# Antibody substitutions against a Symbiobacterium phosphopantetheine-binding protein

The target is a phosphopantetheine-binding protein from Symbiobacterium: MNLKYEALKVIREQVGDRGIGLTTTVAALTEKYETSIEQLVEALESEFGVELSEELVVDAETVGDLCALVARADE

The starting antibody Fv, numbered sequentially along each chain: VH: QVQLKESGPGILQPSQTLSLTCSFSGFSLSTPFEIVSWIRQPSGKGLEWLAHIYSSDGKNYNPSLKSRLKISKDTSNNQVFLKITSVDTADTATYYCVQERKDYWGQGTSVTVSS VL: DIVLTQSPGSLAVSLGQRATISCRASESSPYGRNRAMHWYQQKPGQPPKLLIYRVSNRASGIPDRFSGSGSRTDFTLTINPVEADDVATYYCQQHRLNLLTFGAGTKLEIK

Predicted structure:
């Protein structure tokens, strides 16, 4: 199963927008939906039972970058 | 050394607003990914999560309490606040503030809503 | 809302025996992968203390006689062997989509 796409589904559900793609910037997402990077990270960590590196999360520019961190943490 | 301390009014009347303060040291909400939460426990009963606030000022609330809750912070003074409007006797409990990621709890503050 | 049902509400166990505490979530996550189930110990007059996080990981300083297991909606805390210091109330807690829910608690006593 492609864990990167599973993580995308969680983000889409969290914000209620199926139009979010891997290239959507985190900044655009958090501004549009008044959510925070911590809330997105917390949702991913809880759903997949992983711990994401705070240093790498801070450097994530896109939703795809966040989702890739989930796949790396699960390995 | 992380420490958290709750303060509140002790006793209220029904329909008043409960205001709680968590004062803490040993960490800061200027540090990314920090979380402070409020959890309550009526005497002899279980734990109930109320709300938490992130360093980013993101907030989540227990949905069963239907917007009676307002959480906020003062980062420079290391404080987190909780307000609960329209209290009644069901709000009588010990209230804890918690540094969520590292499991540090305050000692709790007792609040009684007296009819 | 998620409801966590703990069973039993209380139990009495002889020293040296096994205690098993169950926590059931009223619903599973949409992807069946939520592992943010945690266990807390609370002794009288004290705040709760984390025992087990993410189903099966012991918190720092927690002895290996505490273990956790489960998946989807059914989760278990096991204490084996039970010692006198384990007299406490135990709570499960689930974190899902930024919301936290506690179970009602299970009181452990020594008989």
């Amino acid at each position: 199963m492609n864990l990167k796409y599973e993580a995308l589904k969680v983000i889409r559900e969290q914000v209620g927008d199926r139009g979010i793609g891997l290239t959507t910037t985190v900044a655009a997402l958090t501004e549009k939906y008044e959510t925070s990077i911590e809330q997105l990270v917390e949702a991913l960590e809880s759903e997949f039972g992983v711990e994401l590196s705070e240093e790498l999360v801070v450097d994530a520019e896109t939703v795809g970058d966040l989702c890739a961190l989930v796949a790396r943490a699960d390995e | 050394q992380v420490q958290l301390k709750e303060s509140g009014p002790g006793i209220l009347q029904p329909s008043q607003t409960l205001s709680l303060t968590c004062s803490f040291s040993g960490f800061s909400l200027s540090t990314p990914f920090e979380i402070v939460s409020w959890i309550r426990q009526p005497s002899g009963k279980g734990l109930e999560w109320l709300a938490h606030i992130y360093s980013s000022d993101g907030k989540n609330y227990n949905p069963s309490l239907k917007s009676r809750l307002k959480i906020s912070k003062d980062t420079s003074n290391n404080q987190v606040f909780l307000k609960i409007t329209s209290v009644d006797t069901a709000d009588t409990a010990t209230y804890y503030c918690v540094q969520e990621r590292k499991d540090y709890w305050g000692q709790g503050t007792s609040v009684t809503v007296s009819s | 809302d998620i409801v966590l049902t703990q069973s039993p509400g209380s139990l009495a166990v002889s020293l040296g025996q096994r205690a098993t505490i169950s926590c059931r979530a009223s619903e599973s996550s949409p992807y069946g992968r939520n592992r943010a189930m945690h266990w807390y110990q609370q002794k009288p007059g004290q705040p709760p203390k984390l025992l087990i996080y993410r189903v099966s990981n012991r918190a720092s300083g927690i002895p290996d006689r505490f273990s956790g297991s489960g998946s989807r909606t059914d989760f278990t805390l096991t204490i084996n062997p039970v010692e006198a210091d384990d007299v406490a109330t135990y709570y499960c807690q689930q974190h899902r989509l930024n919301l936290l829910t506690f179970g009602a608690g299970t009181k452990l006593e020594i008989k």

Every structure and outcome here is a computed prediction, not a laboratory measurement.

## 1. VH G58D

VH G58, in CDR-H2, lightly brushes target S36 and Q39. The mutant is predicted to bind far more weakly than the starting design, which remains the baseline. No reliable pose emerges. Aspartate may crowd the site or bring negative charge too near target E38.

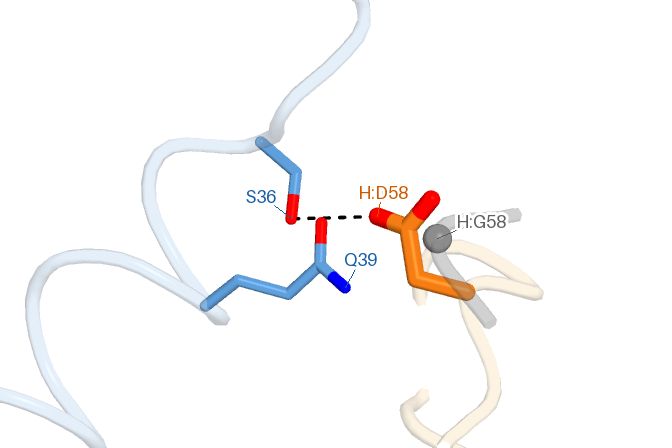
VH G58D beside target S36 and Q39, with the old side chain gray, the new one orange and target residues blue. Here and below, any dashes link polar atoms that lie close in one sampled model; the discussion ignores those that don't recur across predictions.

## 2. VL L97I

VL L97, in CDR-L3, grazes target E13, Q14, S46 and E47. Isoleucine is computed to be unfavorable and is dropped. Its own contacts stay faint, while VL N98 and VH Y54 lose interactions with target E42. Branching closer to the backbone may disturb the loop.

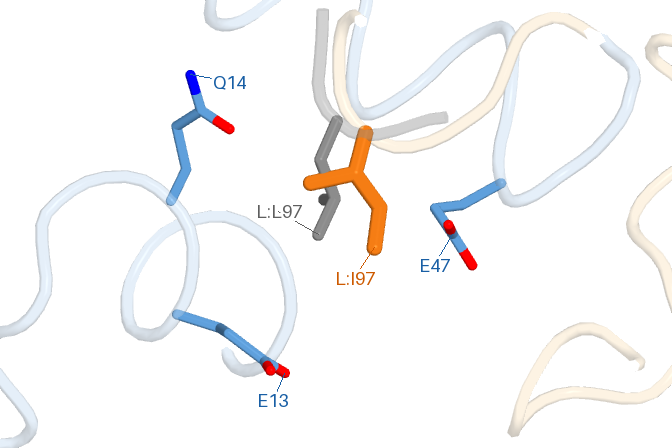
VL L97I with target E13, Q14 and E47.

## 3. VH Y54W + VH G58S

In CDR-H2, Y54 rests against target E38, Q39 and E42 and hydrogen-bonds to E42, while G58 scarcely reaches S36 and Q39. This mutant is a better predicted binder and becomes the baseline.

W54 keeps the packing on E38 and E42 and the hydrogen bond. S58 bonds to target S36 and lies against Q39, suggesting room for a small polar group. Either substitution, or both, could supply the gain.

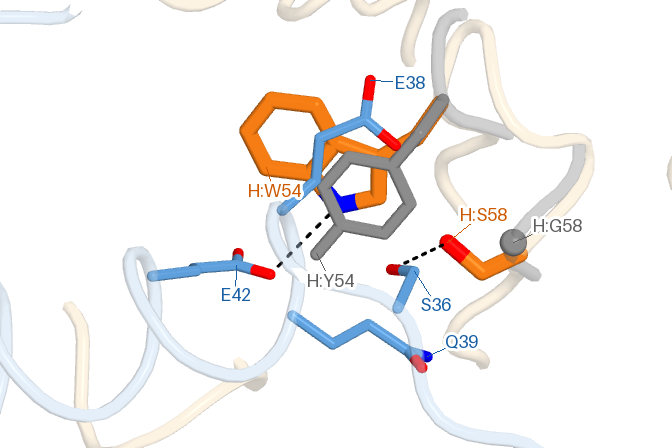
VH Y54W + VH G58S with target S36, E38, Q39 and E42.

## 4. VH S55G + VL S29I

VH S55 in CDR-H2 grazes target E38, and VL S29 in CDR-L1 hydrogen-bonds to target E47. The pair is predicted to bind more weakly, so the baseline stands. G55 has no steady contact, I29 lacks the hydroxyl that bonded E47, and VH F33 and S56 lose backbone hydrogen bonds to E38. The missing hydroxyl or a looser CDR-H2 could be responsible.

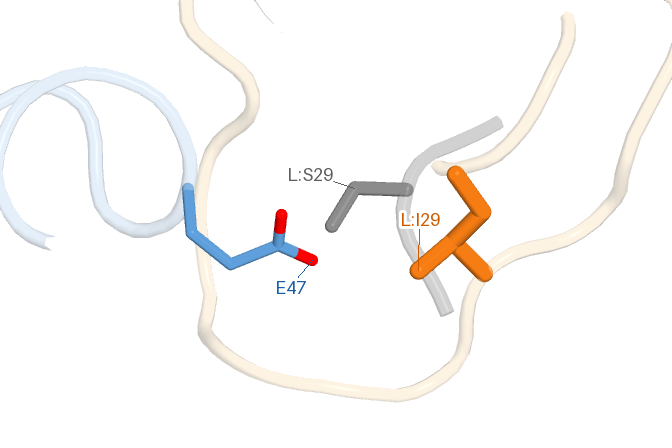
VL S29I with target E47.

## 5. VL H95K

VL H95, in CDR-L3, hydrogen-bonds to target E42 and packs against E42 and S46. With lysine, the mutant is predicted to bind more tightly, and it becomes the baseline.

K95 forms a salt bridge with E42, as VH R101 now does, while VH H52, W54 and N60 give up their hydrogen bonds to it. VL R96 also pairs with target E13. Histidine is mostly uncharged at neutral pH, so lysine's full positive charge probably suits this acidic patch better.

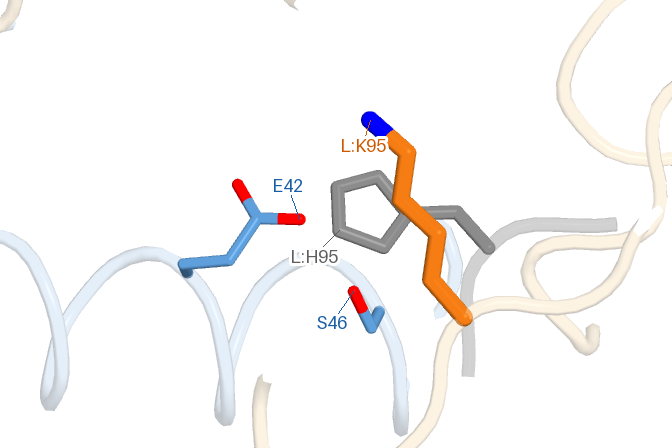
VL H95K with target E42 and S46.

## 6. VL A36L + VL L97G

VL A36, in CDR-L1, sits against target S46 and shares a backbone-to-backbone hydrogen bond with it. VL L97 packs on target E13 and Q14. The combination is a poorer predicted binder and is not kept. L36 contacts target G49 instead, and G97 trades its packing for a backbone bond to S46. Added bulk at 36 or lost bulk at 97 could explain the decline.

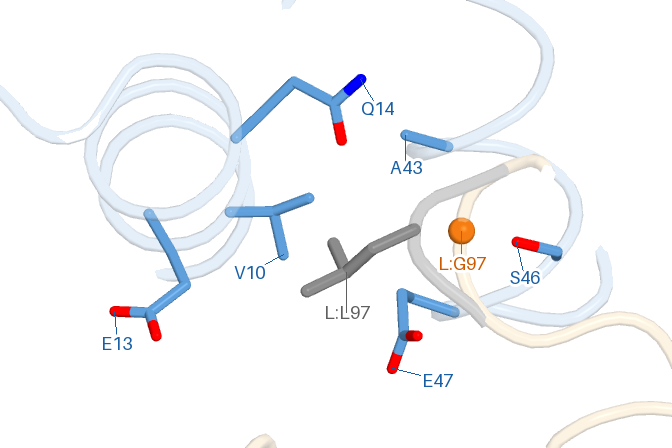
VL L97G with target V10, E13, Q14, A43, S46 and E47.

## 7. VH W54Q

VH W54 lies against target E38 and E42. Glutamine is computed to be strongly unfavorable, and tryptophan stays. The antibody adopts a different pose, with Q54 hydrogen-bonded to target E13. A broad aromatic ring, laid over the glutamates' carbon stems, probably helps fix the original orientation.

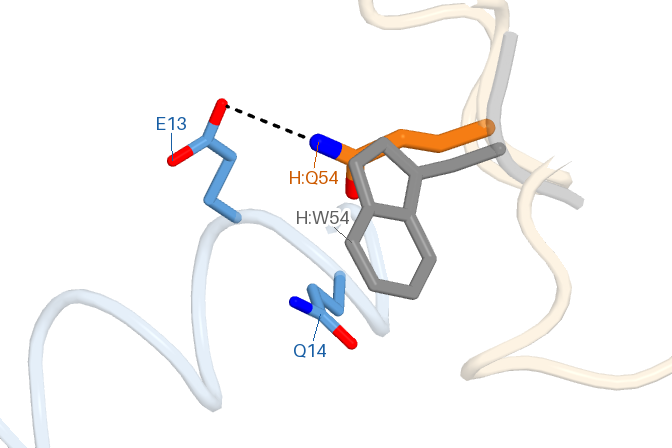
VH W54Q with target E13 and Q14, shown with the designs superimposed.

## 8. VH W54N + VL N98K

VH W54 packs on target E38 and E42. VL N98, in CDR-L3, hydrogen-bonds to target Q14 and the Q39 backbone and rests on Q39 and E42. The mutant is a much poorer predicted binder, has no dependable pose and is discarded. Given W54Q, removing the ring may be enough, so the lysine cannot be judged separately.

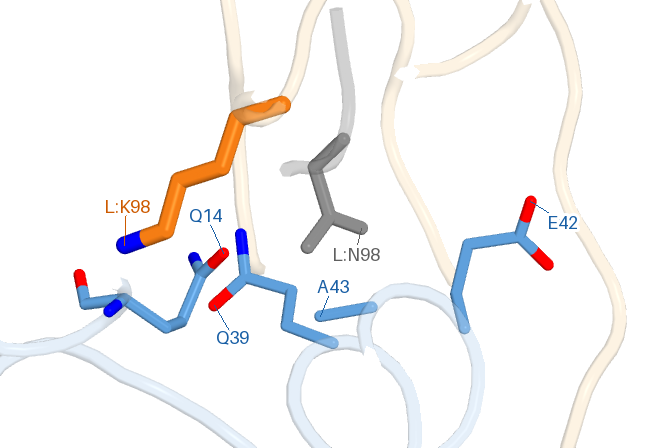
VL N98K with target Q14, Q39, E42 and A43, shown with the designs superimposed.

## 9. VL R54T

VL R54, in CDR-L2, packs on target G49, bonds to its backbone and forms a salt bridge with E51. Predicted binding is about unchanged, and the baseline keeps arginine. T54 retains only the G49 packing. The bridge to this target loop apparently adds little, perhaps because water competes for it.

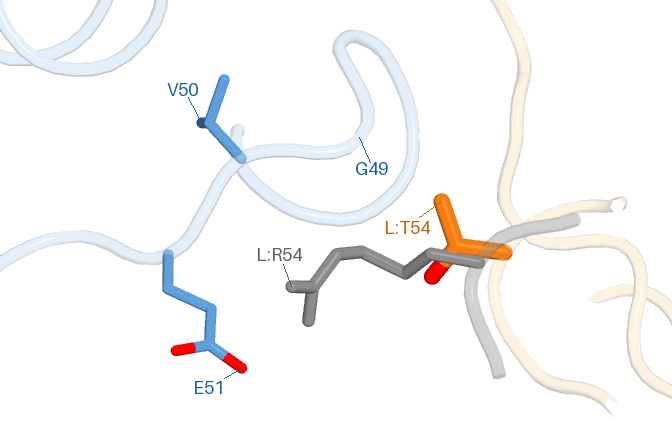
VL R54T with target G49, V50 and E51.

## 10. VH S58H + VL A36Y

VH S58 bonds to target S36 and touches Q39, while VL A36 packs and backbone-bonds with target S46. The pair is computed to be highly unfavorable and is set aside. No trustworthy pose is found. Both substitutions put rings where small residues sat close to the target, so crowding at either site is plausible.

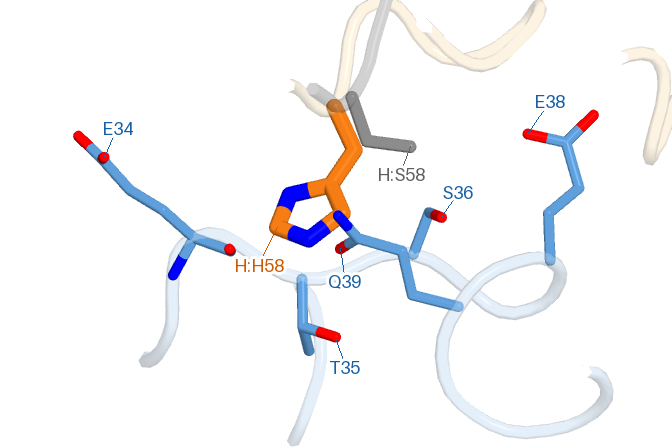
VH S58H with target E34, T35, S36, E38 and Q39, shown with the designs superimposed.

## 11. VH E34H + VL N34K

VH E34, in CDR-H1, grazes target E38. VL N34, in CDR-L1, skims target S46 through G49. The mutant is predicted to bind more weakly, and neither substitution is retained.

H34 makes no lasting contact and K34 finds no salt bridge, while VH F33 loses its packing on target I37 and V41. Making the antibody more positive does not guarantee a gain against acidic surfaces, and the shift at F33 may be the cost here.

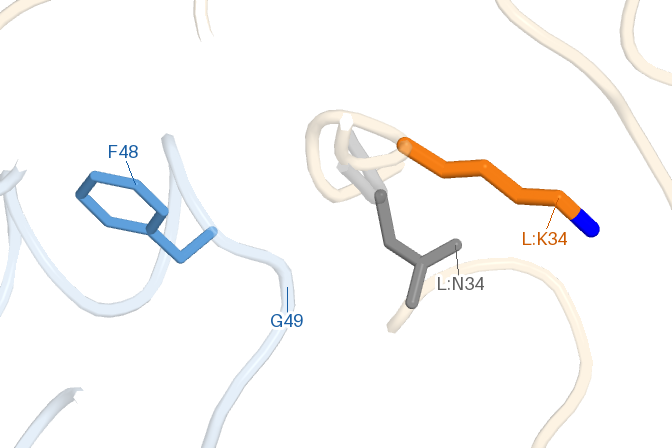
VL N34K with target F48 and G49.

## 12. VL Y31N

VL Y31, in CDR-L1, rests on target K9 and V10. The substitution is computed to be roughly neutral, leaving the baseline as it is. N31 packs and hydrogen-bonds with target E6 and E47, and VL P30 picks up K9 and E13. These gains may offset the lost ring and the lost bridge from VL R96 to E13.

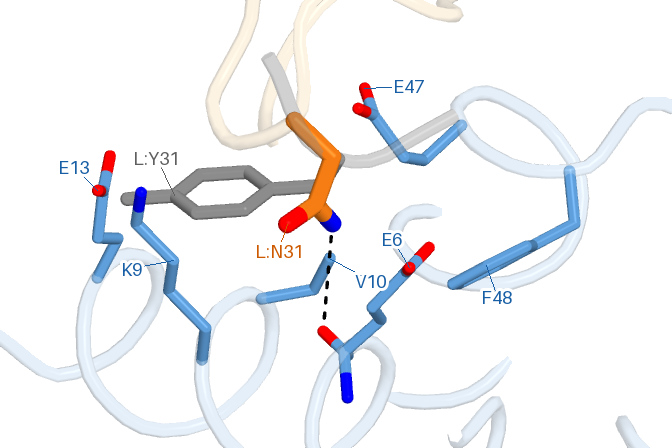
VL Y31N with target E6, K9, V10, E13, E47 and F48.

## 13. VL N34S

VL N34 has only glancing contact with target S46 through G49. Serine is computed to be favorable and joins the baseline. S34 itself scarcely touches the target, but VL Y31 gains packing on target F48 and VL K95 on E42. The benefit seems indirect, perhaps because a smaller residue lets CDR-L1 settle.

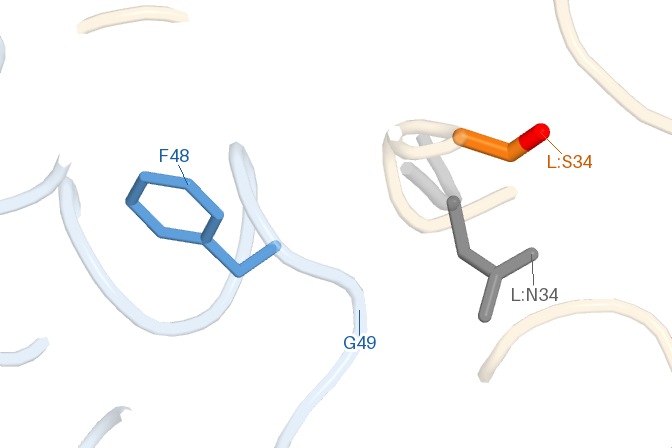
VL N34S with target F48 and G49.

## 14. VL N98H

VL N98 bonds to target Q14 and the Q39 backbone and packs on Q39 and E42. The histidine mutant is a poorer predicted binder, so asparagine stays. H98 keeps the Q14 bond, adds one to E42 and packs more widely, reaching A43. However, the Q39 backbone bond disappears, as does the bond between VL A36 and target S46. The larger ring may displace its neighbors.

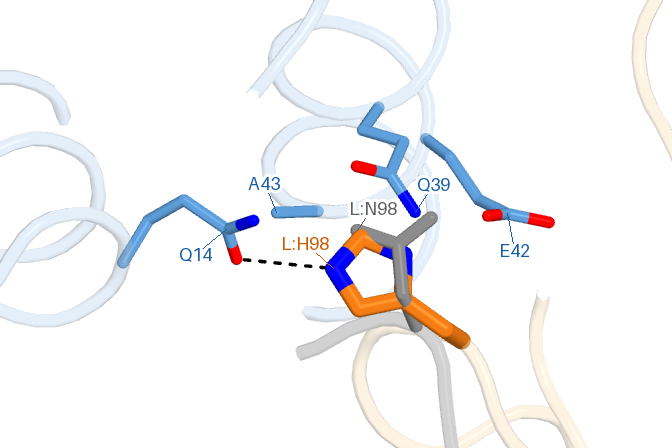
VL N98H with target Q14, Q39, E42 and A43.

## 15. VL R33Y

VL R33, in CDR-L1, packs on target F48, bonds to its backbone and forms a salt bridge with D74. Tyrosine leaves predicted binding much the same and is not adopted. Y33 packs on target L3 and F48, which might compensate for the polar contacts, unless those mattered little anyway.

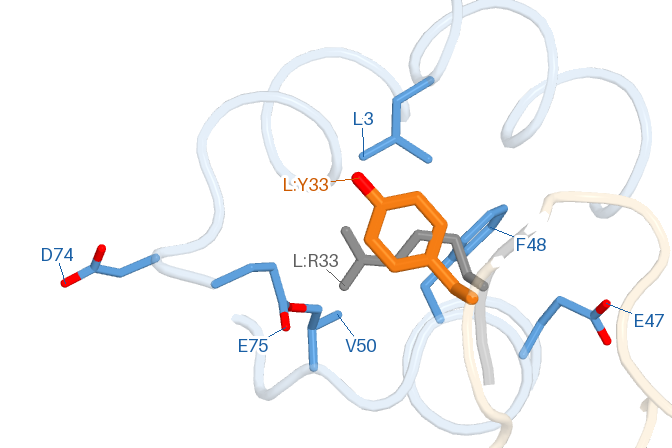
VL R33Y with target L3, E47, F48, V50, D74 and E75.

## 16. VL R33P

The same arginine, which contacts target F48 and D74, now becomes proline. This is also computed to be about neutral, and the baseline holds. P33 only brushes F48. Since such different side chains fare alike, the contacts at this position appear dispensable.

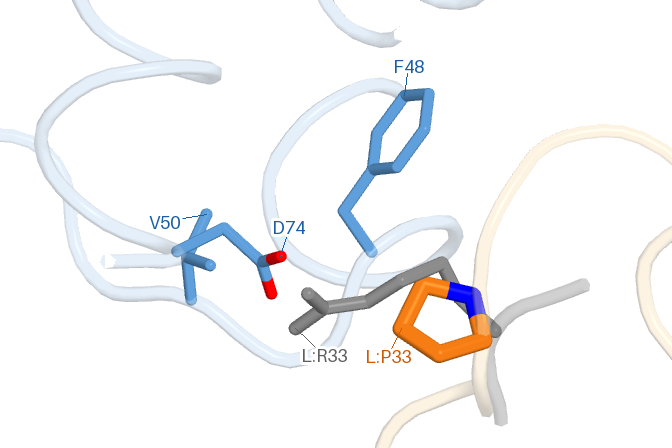
VL R33P with target F48, V50 and D74.

## The final design and what the target favors

The best design is mutant 13, carrying VH Y54W + VH G58S + VL H95K + VL N34S. It has a confidently modelled interface and is predicted to bind far more tightly than the start.

Its sequence: VH: QVQLKESGPGILQPSQTLSLTCSFSGFSLSTPFEIVSWIRQPSGKGLEWLAHIWSSDSKNYNPSLKSRLKISKDTSNNQVFLKITSVDTADTATYYCVQERKDYWGQGTSVTVSS VL: DIVLTQSPGSLAVSLGQRATISCRASESSPYGRSRAMHWYQQKPGQPPKLLIYRVSNRASGIPDRFSGSGSRTDFTLTINPVEADDVATYYCQQKRLNLLTFGAGTKLEIK

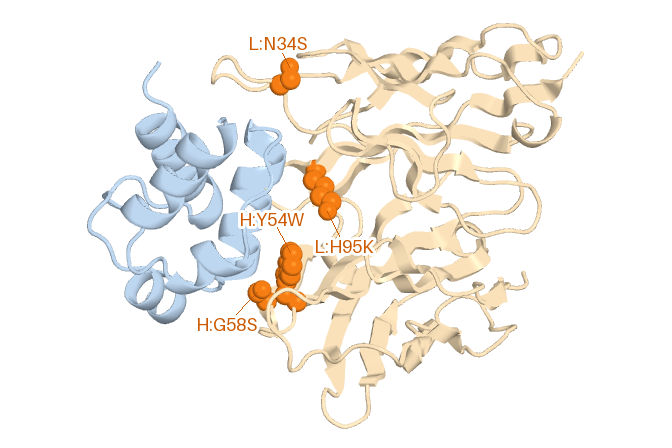
The final complex, with the target pale blue, the antibody pale orange and the side chains that differ from the start as orange spheres.

The predictions favor an interface centered on the target's acidic helix around E38, Q39 and E42. They favor an aromatic ring at VH 54 and positive charge at VL 95, which joins VH R101 at E42. Beside them, VH F33 covers target I37, V41 and V57, although it was never varied.

Close fits appear to need compact residues: serine at VH 58, serine at VL 34 and asparagine at VL 98. Leucine is preferred to isoleucine at VL 97. Keeping VL A36 against target S46 and VL S29 against E47 looks prudent, though each was changed only in combination. VL 31, 33 and 54 tolerate the replacements tried.

The predictions argue against removing the ring at VH 54, placing an acid at VH 58, and probably adding bulk at VH 58 or VL 36. Neither extra contacts nor extra positive charge reliably improves predicted binding. The clearest gain from charge comes where it pairs directly with target E42.